# A minibinder for a bacterial POTRA domain-containing protein

A phenylalanine on a target strand, ringed by binder side chains, is the landmark of this site. The target is a bacterial POTRA domain-containing protein, and the binder is a helical miniprotein of 85 residues.

Target sequence: MGVPLGPKIRKVEVTILTSSNFIINGKISVPEEMRFSDALNKFLKDTKFLPVVEIEIKNLNNEKIGESDFSLINKDLIIAIYPVEKGL

Starting binder: NYSEEEKKIFMKIFKKLLDELEKLINKAIKLVKKHGGNPEYMAMLEASKEFVAQYKASNDPYAYTLVDVLKRFKRWLKRLIKALQ

The predicted pose of the binder on its target:
Amino acid sequence: MGVPLGPKIRKVEVTILTSSNFIINGKISVPEEMRFSDALNKFLKDTKFLPVVEIEIKNLNNEKIGESDFSLINKDLIIAIYPVEKGL
Amino acid sequence: NYSEEEKKIFMKIFKKLLDELEKLINKAIKLVKKHGGNPEYMAMLEASKEFVAQYKASNDPYAYTLVDVLKRFKRWLKRLIKALQ
């Protein structure tokens, strides 16, 4: 839980569908005050890689096949990104 | 919200982290080459070097949001270096 000194950041849980037939569940860190869509668009505009943490990798049958503390995911491999939201 | 002073402190921490990562990545590259140059590790390290270089050259006011993922990356790098020393 120890949040580093600095601005408020929130982690947004996402599901990422990749071109390699894998599903990535993970979290993207965004500024507390910024809309997720704005932050995501900024990442995808500014970099080749989308940084994701707390990753679980699943096949198309929703079976876990791997995990990772973090990854820099090449945006060219991303078909779609879905936020997992619990309401507003 | 946080103050302009807090933003400066955060950016200082971020830049310090980037400098440390660059150093660790270069060390990891040398060690991987010494141990046969495994292409998967080399590809990952080269991609990471590019990522760090992008943010070192950037003045993105929101780059501080990367601190958590970069600390996780630092941990991974230290484990790799320890394993190869």

Binder helix 3 covers that phenylalanine, target F70, and reaches across to target P31 and M34. Helix 2 lies against target T47 to F49, while helix 1 meets the target's N-terminal loop.

All structures and binding effects here are computed rather than measured. Each trial makes substitutions in the baseline, the best binder so far.

## The N-terminal loop and the edges of the site

Trial 1. With E50W and Y64I, the binder's predicted hold on the target loosens. In the baseline, E50 forms a salt bridge with target K48, and Y64 rests against target P7 and I9. Losing the charge or the ring could matter, but the variant cannot be placed reliably, so its contacts are unknown.

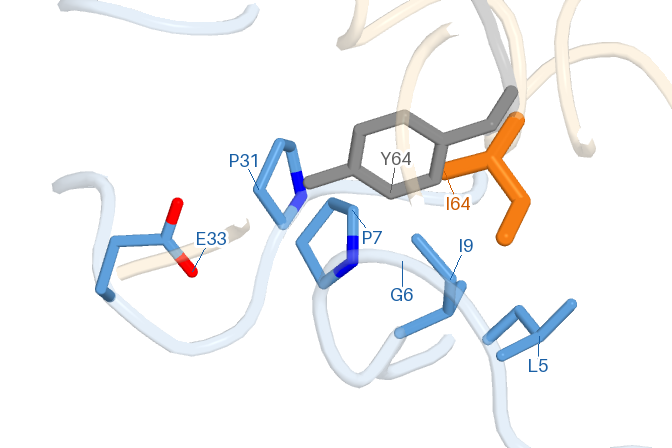
Y64I near target P7 and I9, with the old side chain in gray, the new one in orange and target residues in blue. The close-ups each come from a single predicted structure, whose polar contacts are dashed; the discussion ignores those that don't recur across predictions.

Trial 2. Y62R with R75A versus the baseline: a large predicted advantage to the baseline. On helix 3, Y62 lies among target P31, M34 and K42, and R75 pairs with target D69. The variant's position is uncertain, though an arginine beside a lysine and a deleted salt bridge are both plausible costs.

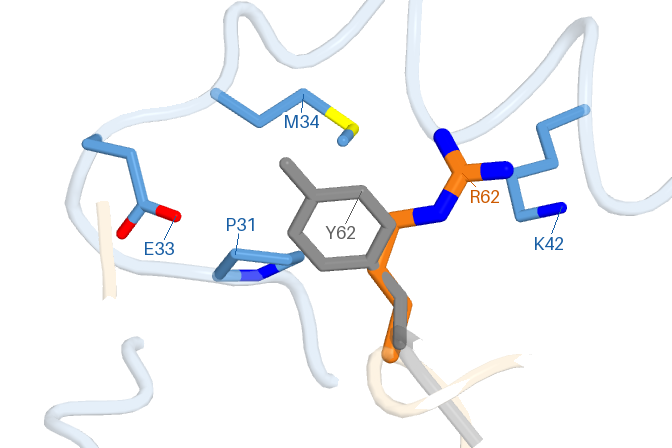
Y62R, laid onto the earlier design's pose, near target P31, M34 and K42.

Trial 3. When it comes to F10Y with R75F, modelled binding gets much worse. F10 on helix 1 contacts target L5 and G6, and tyrosine adds a hydroxyl there. Phenylalanine at binder position 75 cannot pair with target D69. No dependable structure shows which change matters more.

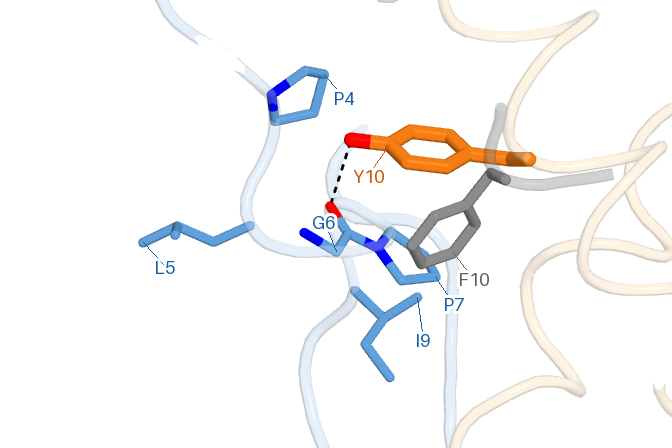
F10Y beside target P4, L5, G6 and P7.

Trial 4. For the I13W variant, predicted affinity rises sharply. I13 on helix 1 only grazes target L5, whereas tryptophan settles against target V3. The larger ring probably bridges a gap to the loop and buries more nonpolar surface. I13W enters the baseline.

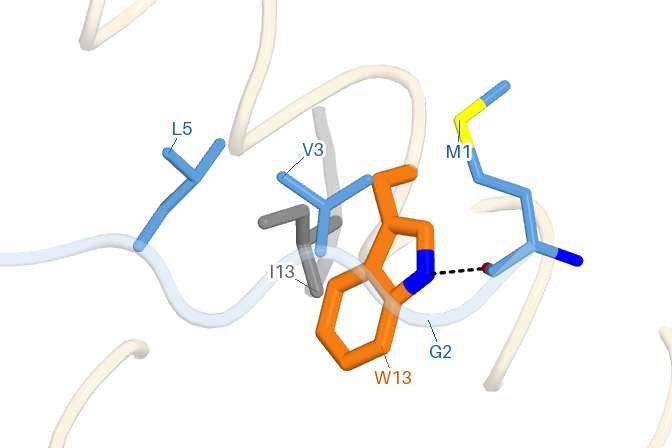
I13W beside target M1, G2, V3 and L5.

## Helix 2 and the patch around target F49

Trial 5. It would seem that A47F with E50Y leaves predicted affinity far lower. The small binder A47 sits against target F49, next to the salt bridge from E50 to target K48. Two added rings may crowd this spot while removing the charge pair, although the variant yields no trustworthy complex.

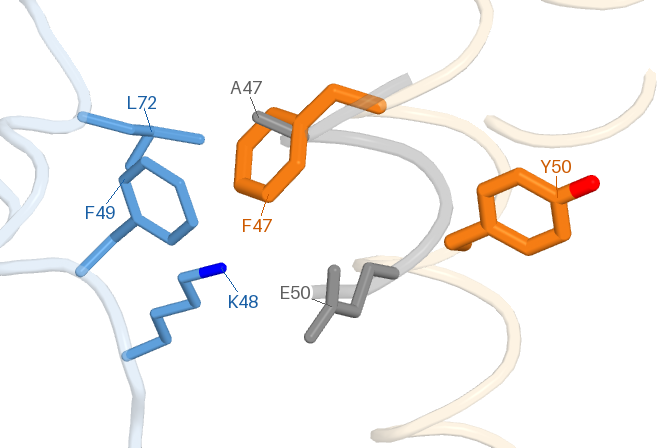
A47F and E50Y near target K48, F49 and L72.

Trial 6. Here is what F51L with R75E does: it greatly lowers computed affinity. Binder F51 contacts target T47 and L72, a space leucine may fill less well. R75E puts an acid where a base paired with target D69, which suggests repulsion. The new contacts remain unresolved.

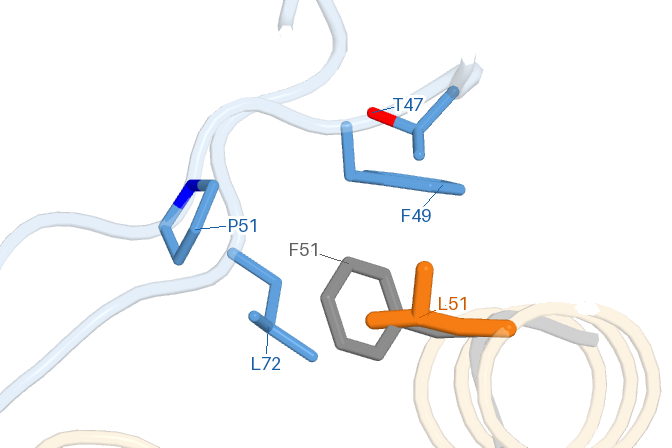
F51L among target T47, F49, P51 and L72.

Trial 7. With W13Y and F51L, the modelled hold loosens greatly. Both substitutions shrink side chains that meet the target, W13 at target V3 and F51 at target T47 and L72. Reduced packing is a reasonable guess, but the variant has no clear placement and F51L is never tested alone.

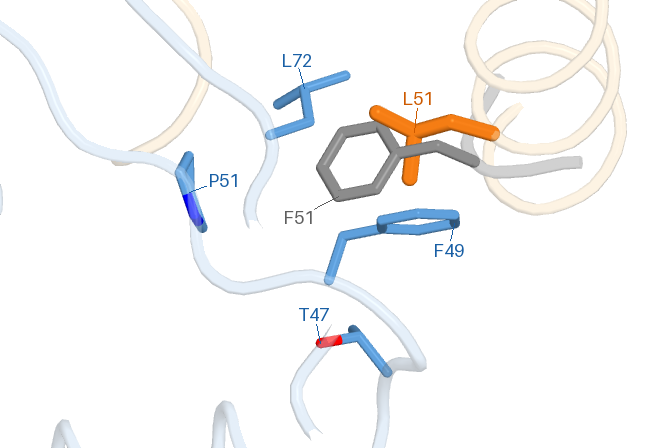
F51L with target T47, P51 and L72 nearby.

## Helix 3 and its flanking contacts

Trial 8. Y62F with R72K versus the baseline: the predicted advantage goes to the baseline. Binder R72 forms salt bridges with target E54 and D69 and a hydrogen bond to the D69 backbone. Lysine still lies along target V53, D69 and F70 but loses those polar links, and binder R75 loses its bridge too. F62 adds contacts with target A39 and F43, so the missing guanidinium group, able to engage several partners at once, is the likelier cost.

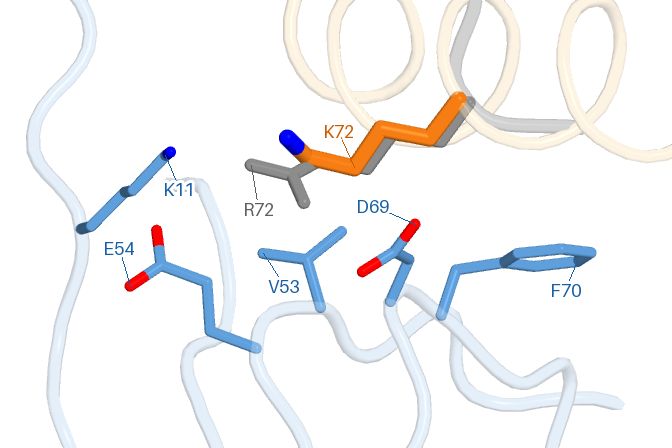
R72K near target V53, E54, D69 and F70.

Trial 9. As for Y2L with Q54N, predicted binding gets much worse. Leucine in the binder's opening loop keeps the tyrosine's contacts with target G6 and P7 and adds L5. On helix 2, asparagine gives up the glutamine's contact with target T47 and its hydrogen bond to the target D46 backbone. These contacts do not establish why the drop is so large.

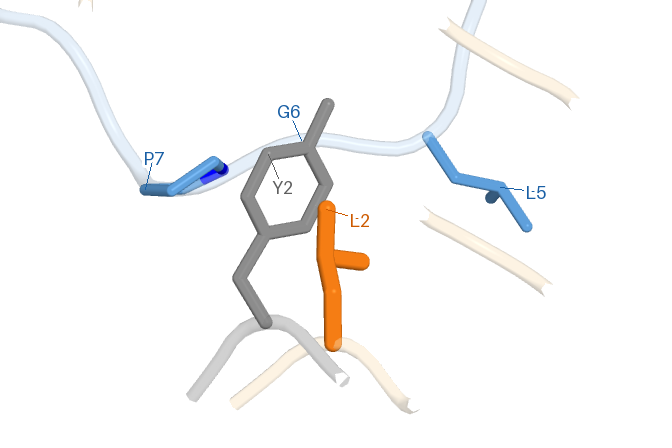
Y2L beside target L5, G6 and P7.

Trial 10. For the Q54T and Y62F variant, computed affinity rises. F62 keeps target P31, M34 and K42 and again reaches A39 and F43, perhaps sitting deeper without the hydroxyl. Binder W13 and Y64 also gain contacts with target P4. T54 merely brushes target D46, so the glutamine's contacts appear dispensable and their loss alone is unlikely to explain trial 9. Both substitutions are carried forward, with the credit undivided.

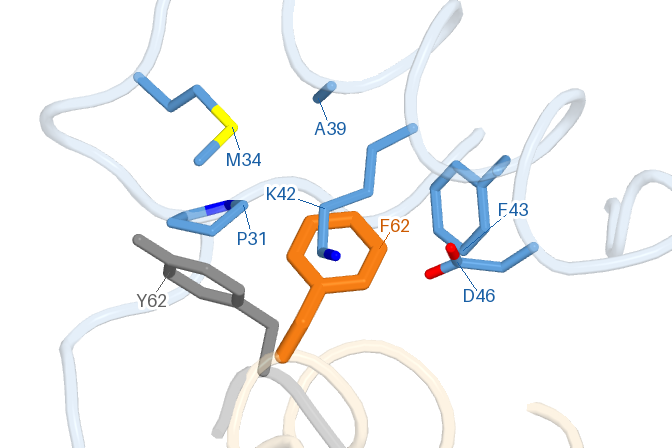
Y62F among target P31, M34, A39, K42 and F43.

Trial 11. It would seem that E50S with F73M leaves predicted affinity far higher. Serine gives up the salt bridge to target K48 and only skims target F49. Methionine contacts target F70, as the phenylalanine did. Elsewhere, binder W13 reaches target M1, L66 regains target F43, and the Y64 hydrogen bond moves from the backbone of target P4 to L5. A smaller residue and a more flexible one may let the helices settle better. Both join the baseline.

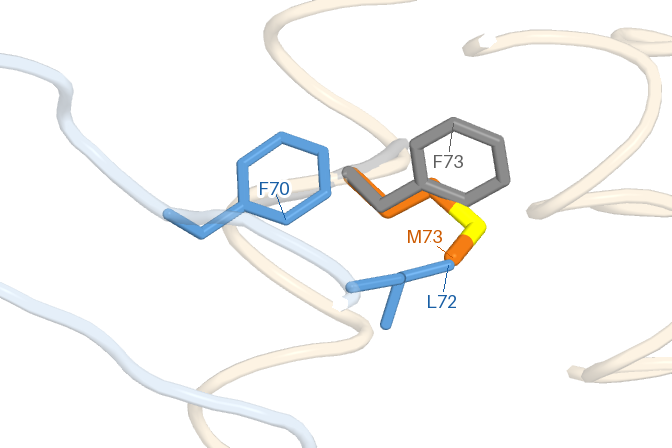
F73M beside target F70 and L72.

Trial 12. Here is what K71F with R72N does: it sharply lowers modelled affinity. F71 turns a glancing contact with target V3 into a fuller one. N72 retains only target F70, losing V53 and the polar links to E54 and D69. As in trial 8, removing the arginine is the probable cause.

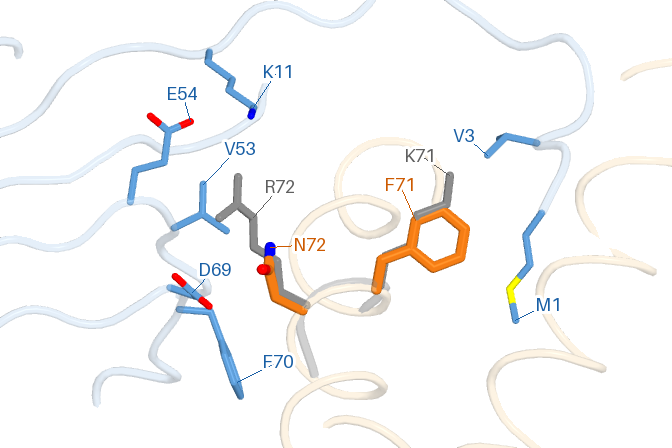
R72N and K71F with target V3, E54, D69 and F70.

Trial 13. With F51N and F62A, the predicted hold loosens. Binder N51 keeps target T47 and gains a hydrogen bond to the target F49 backbone, but leaves target P51 and L72. A62 abandons the pocket the ring filled, scarcely reaching target K42. Lost nonpolar burial probably outweighs the new bond.

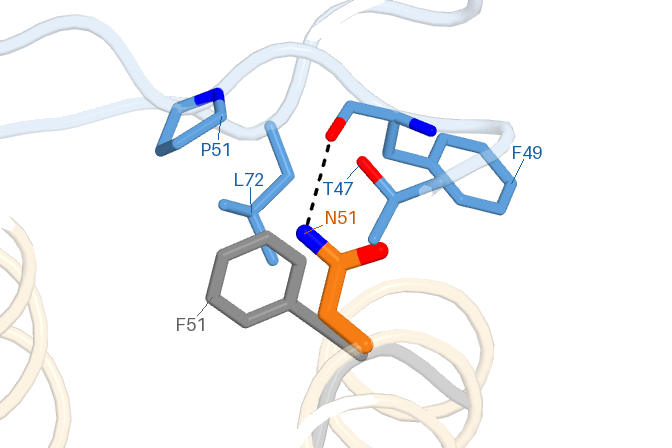
F51N among target T47, F49, P51 and L72.

Trial 14. E6H with F62Y versus the baseline: roughly a tie in predicted binding, so the baseline stays. On helix 1, histidine drops a marginal contact with target L5. Tyrosine keeps target P31, M34 and K42 but loses A39 and F43. Either ring seems acceptable here, which cautions against crediting trial 10 to Y62F alone.

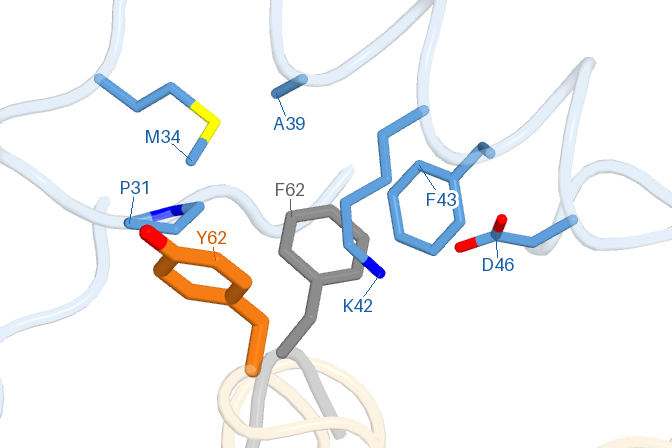
F62Y among target P31, M34, A39, K42 and F43.

Trial 15. When it comes to A63F with R72K, computed binding gets much worse. Lysine again loses the polar links to target E54 and D69. Binder position 63 has no lasting target contact with either side chain, so any cost from its added bulk is presumably indirect.

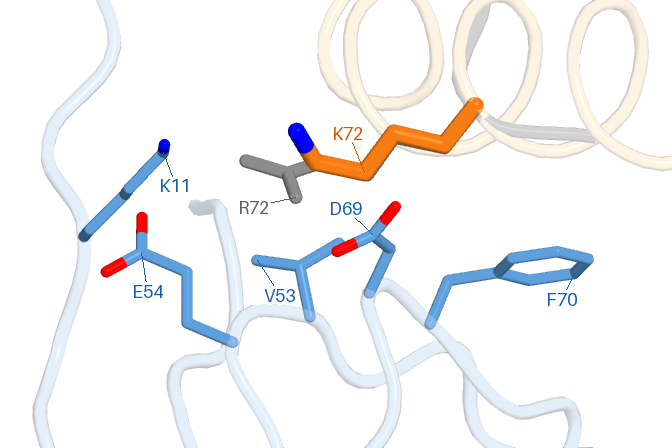
R72K near target K11, E54, D69 and F70.

Trial 16. For the M44I and T65N variant, predicted affinity falls steeply. On helix 2, isoleucine loses a faint contact with target F70. N65 meets target S29, V30 and P31 just as threonine does. Binder W13 slips from target M1 and G2, and Y55 from target T47, but contacts at the substituted positions do not explain the size of the fall.

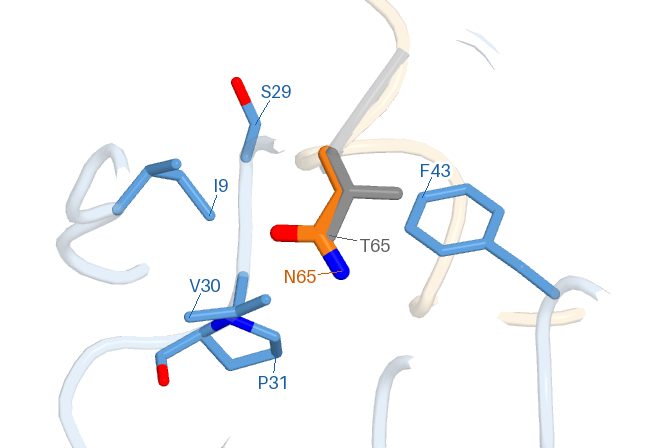
T65N beside target S29, V30 and P31.

## The whole interface

The best design is the trial 11 variant, which carries I13W, E50S, Q54T, Y62F and F73M. Its interface is modelled with confidence, and its predicted binding is far better than that of the start.

Final binder: NYSEEEKKIFMKWFKKLLDELEKLINKAIKLVKKHGGNPEYMAMLEASKSFVATYKASNDPFAYTLVDVLKRMKRWLKRLIKALQ

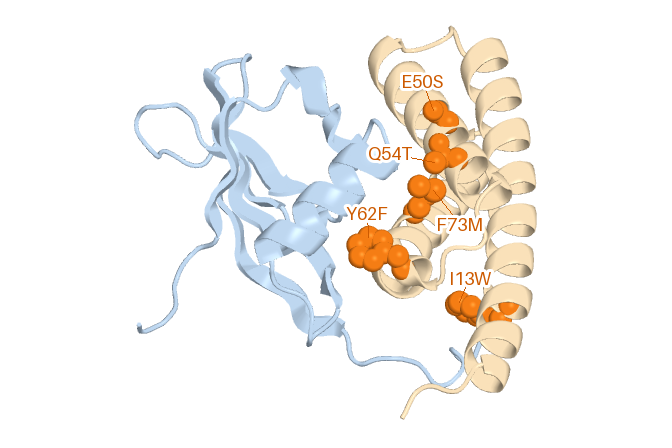
The final complex, with the target in pale blue, the binder in pale orange and side chains that differ from the start as orange spheres.

The predictions favor tryptophan at binder position 13 against the target's N-terminal loop, the only substitution tested alone. On helix 3, they favor arginine at 72 for target E54 and D69, arginine at 75 for target D69, and phenylalanine or tyrosine at 62 beside target P31 and M34. Binder V69, M73 and W76 supply nonpolar surface around target F70. On helix 2, the preferred combination is phenylalanine at 51 with small residues at 47, 50 and 54.

The evidence on what to avoid comes from paired substitutions. The predictions disfavor replacing binder R72, even with lysine, removing the positive charge at 75, giving up the rings at 51 and 62, and placing bulky aromatics opposite target K48 and F49.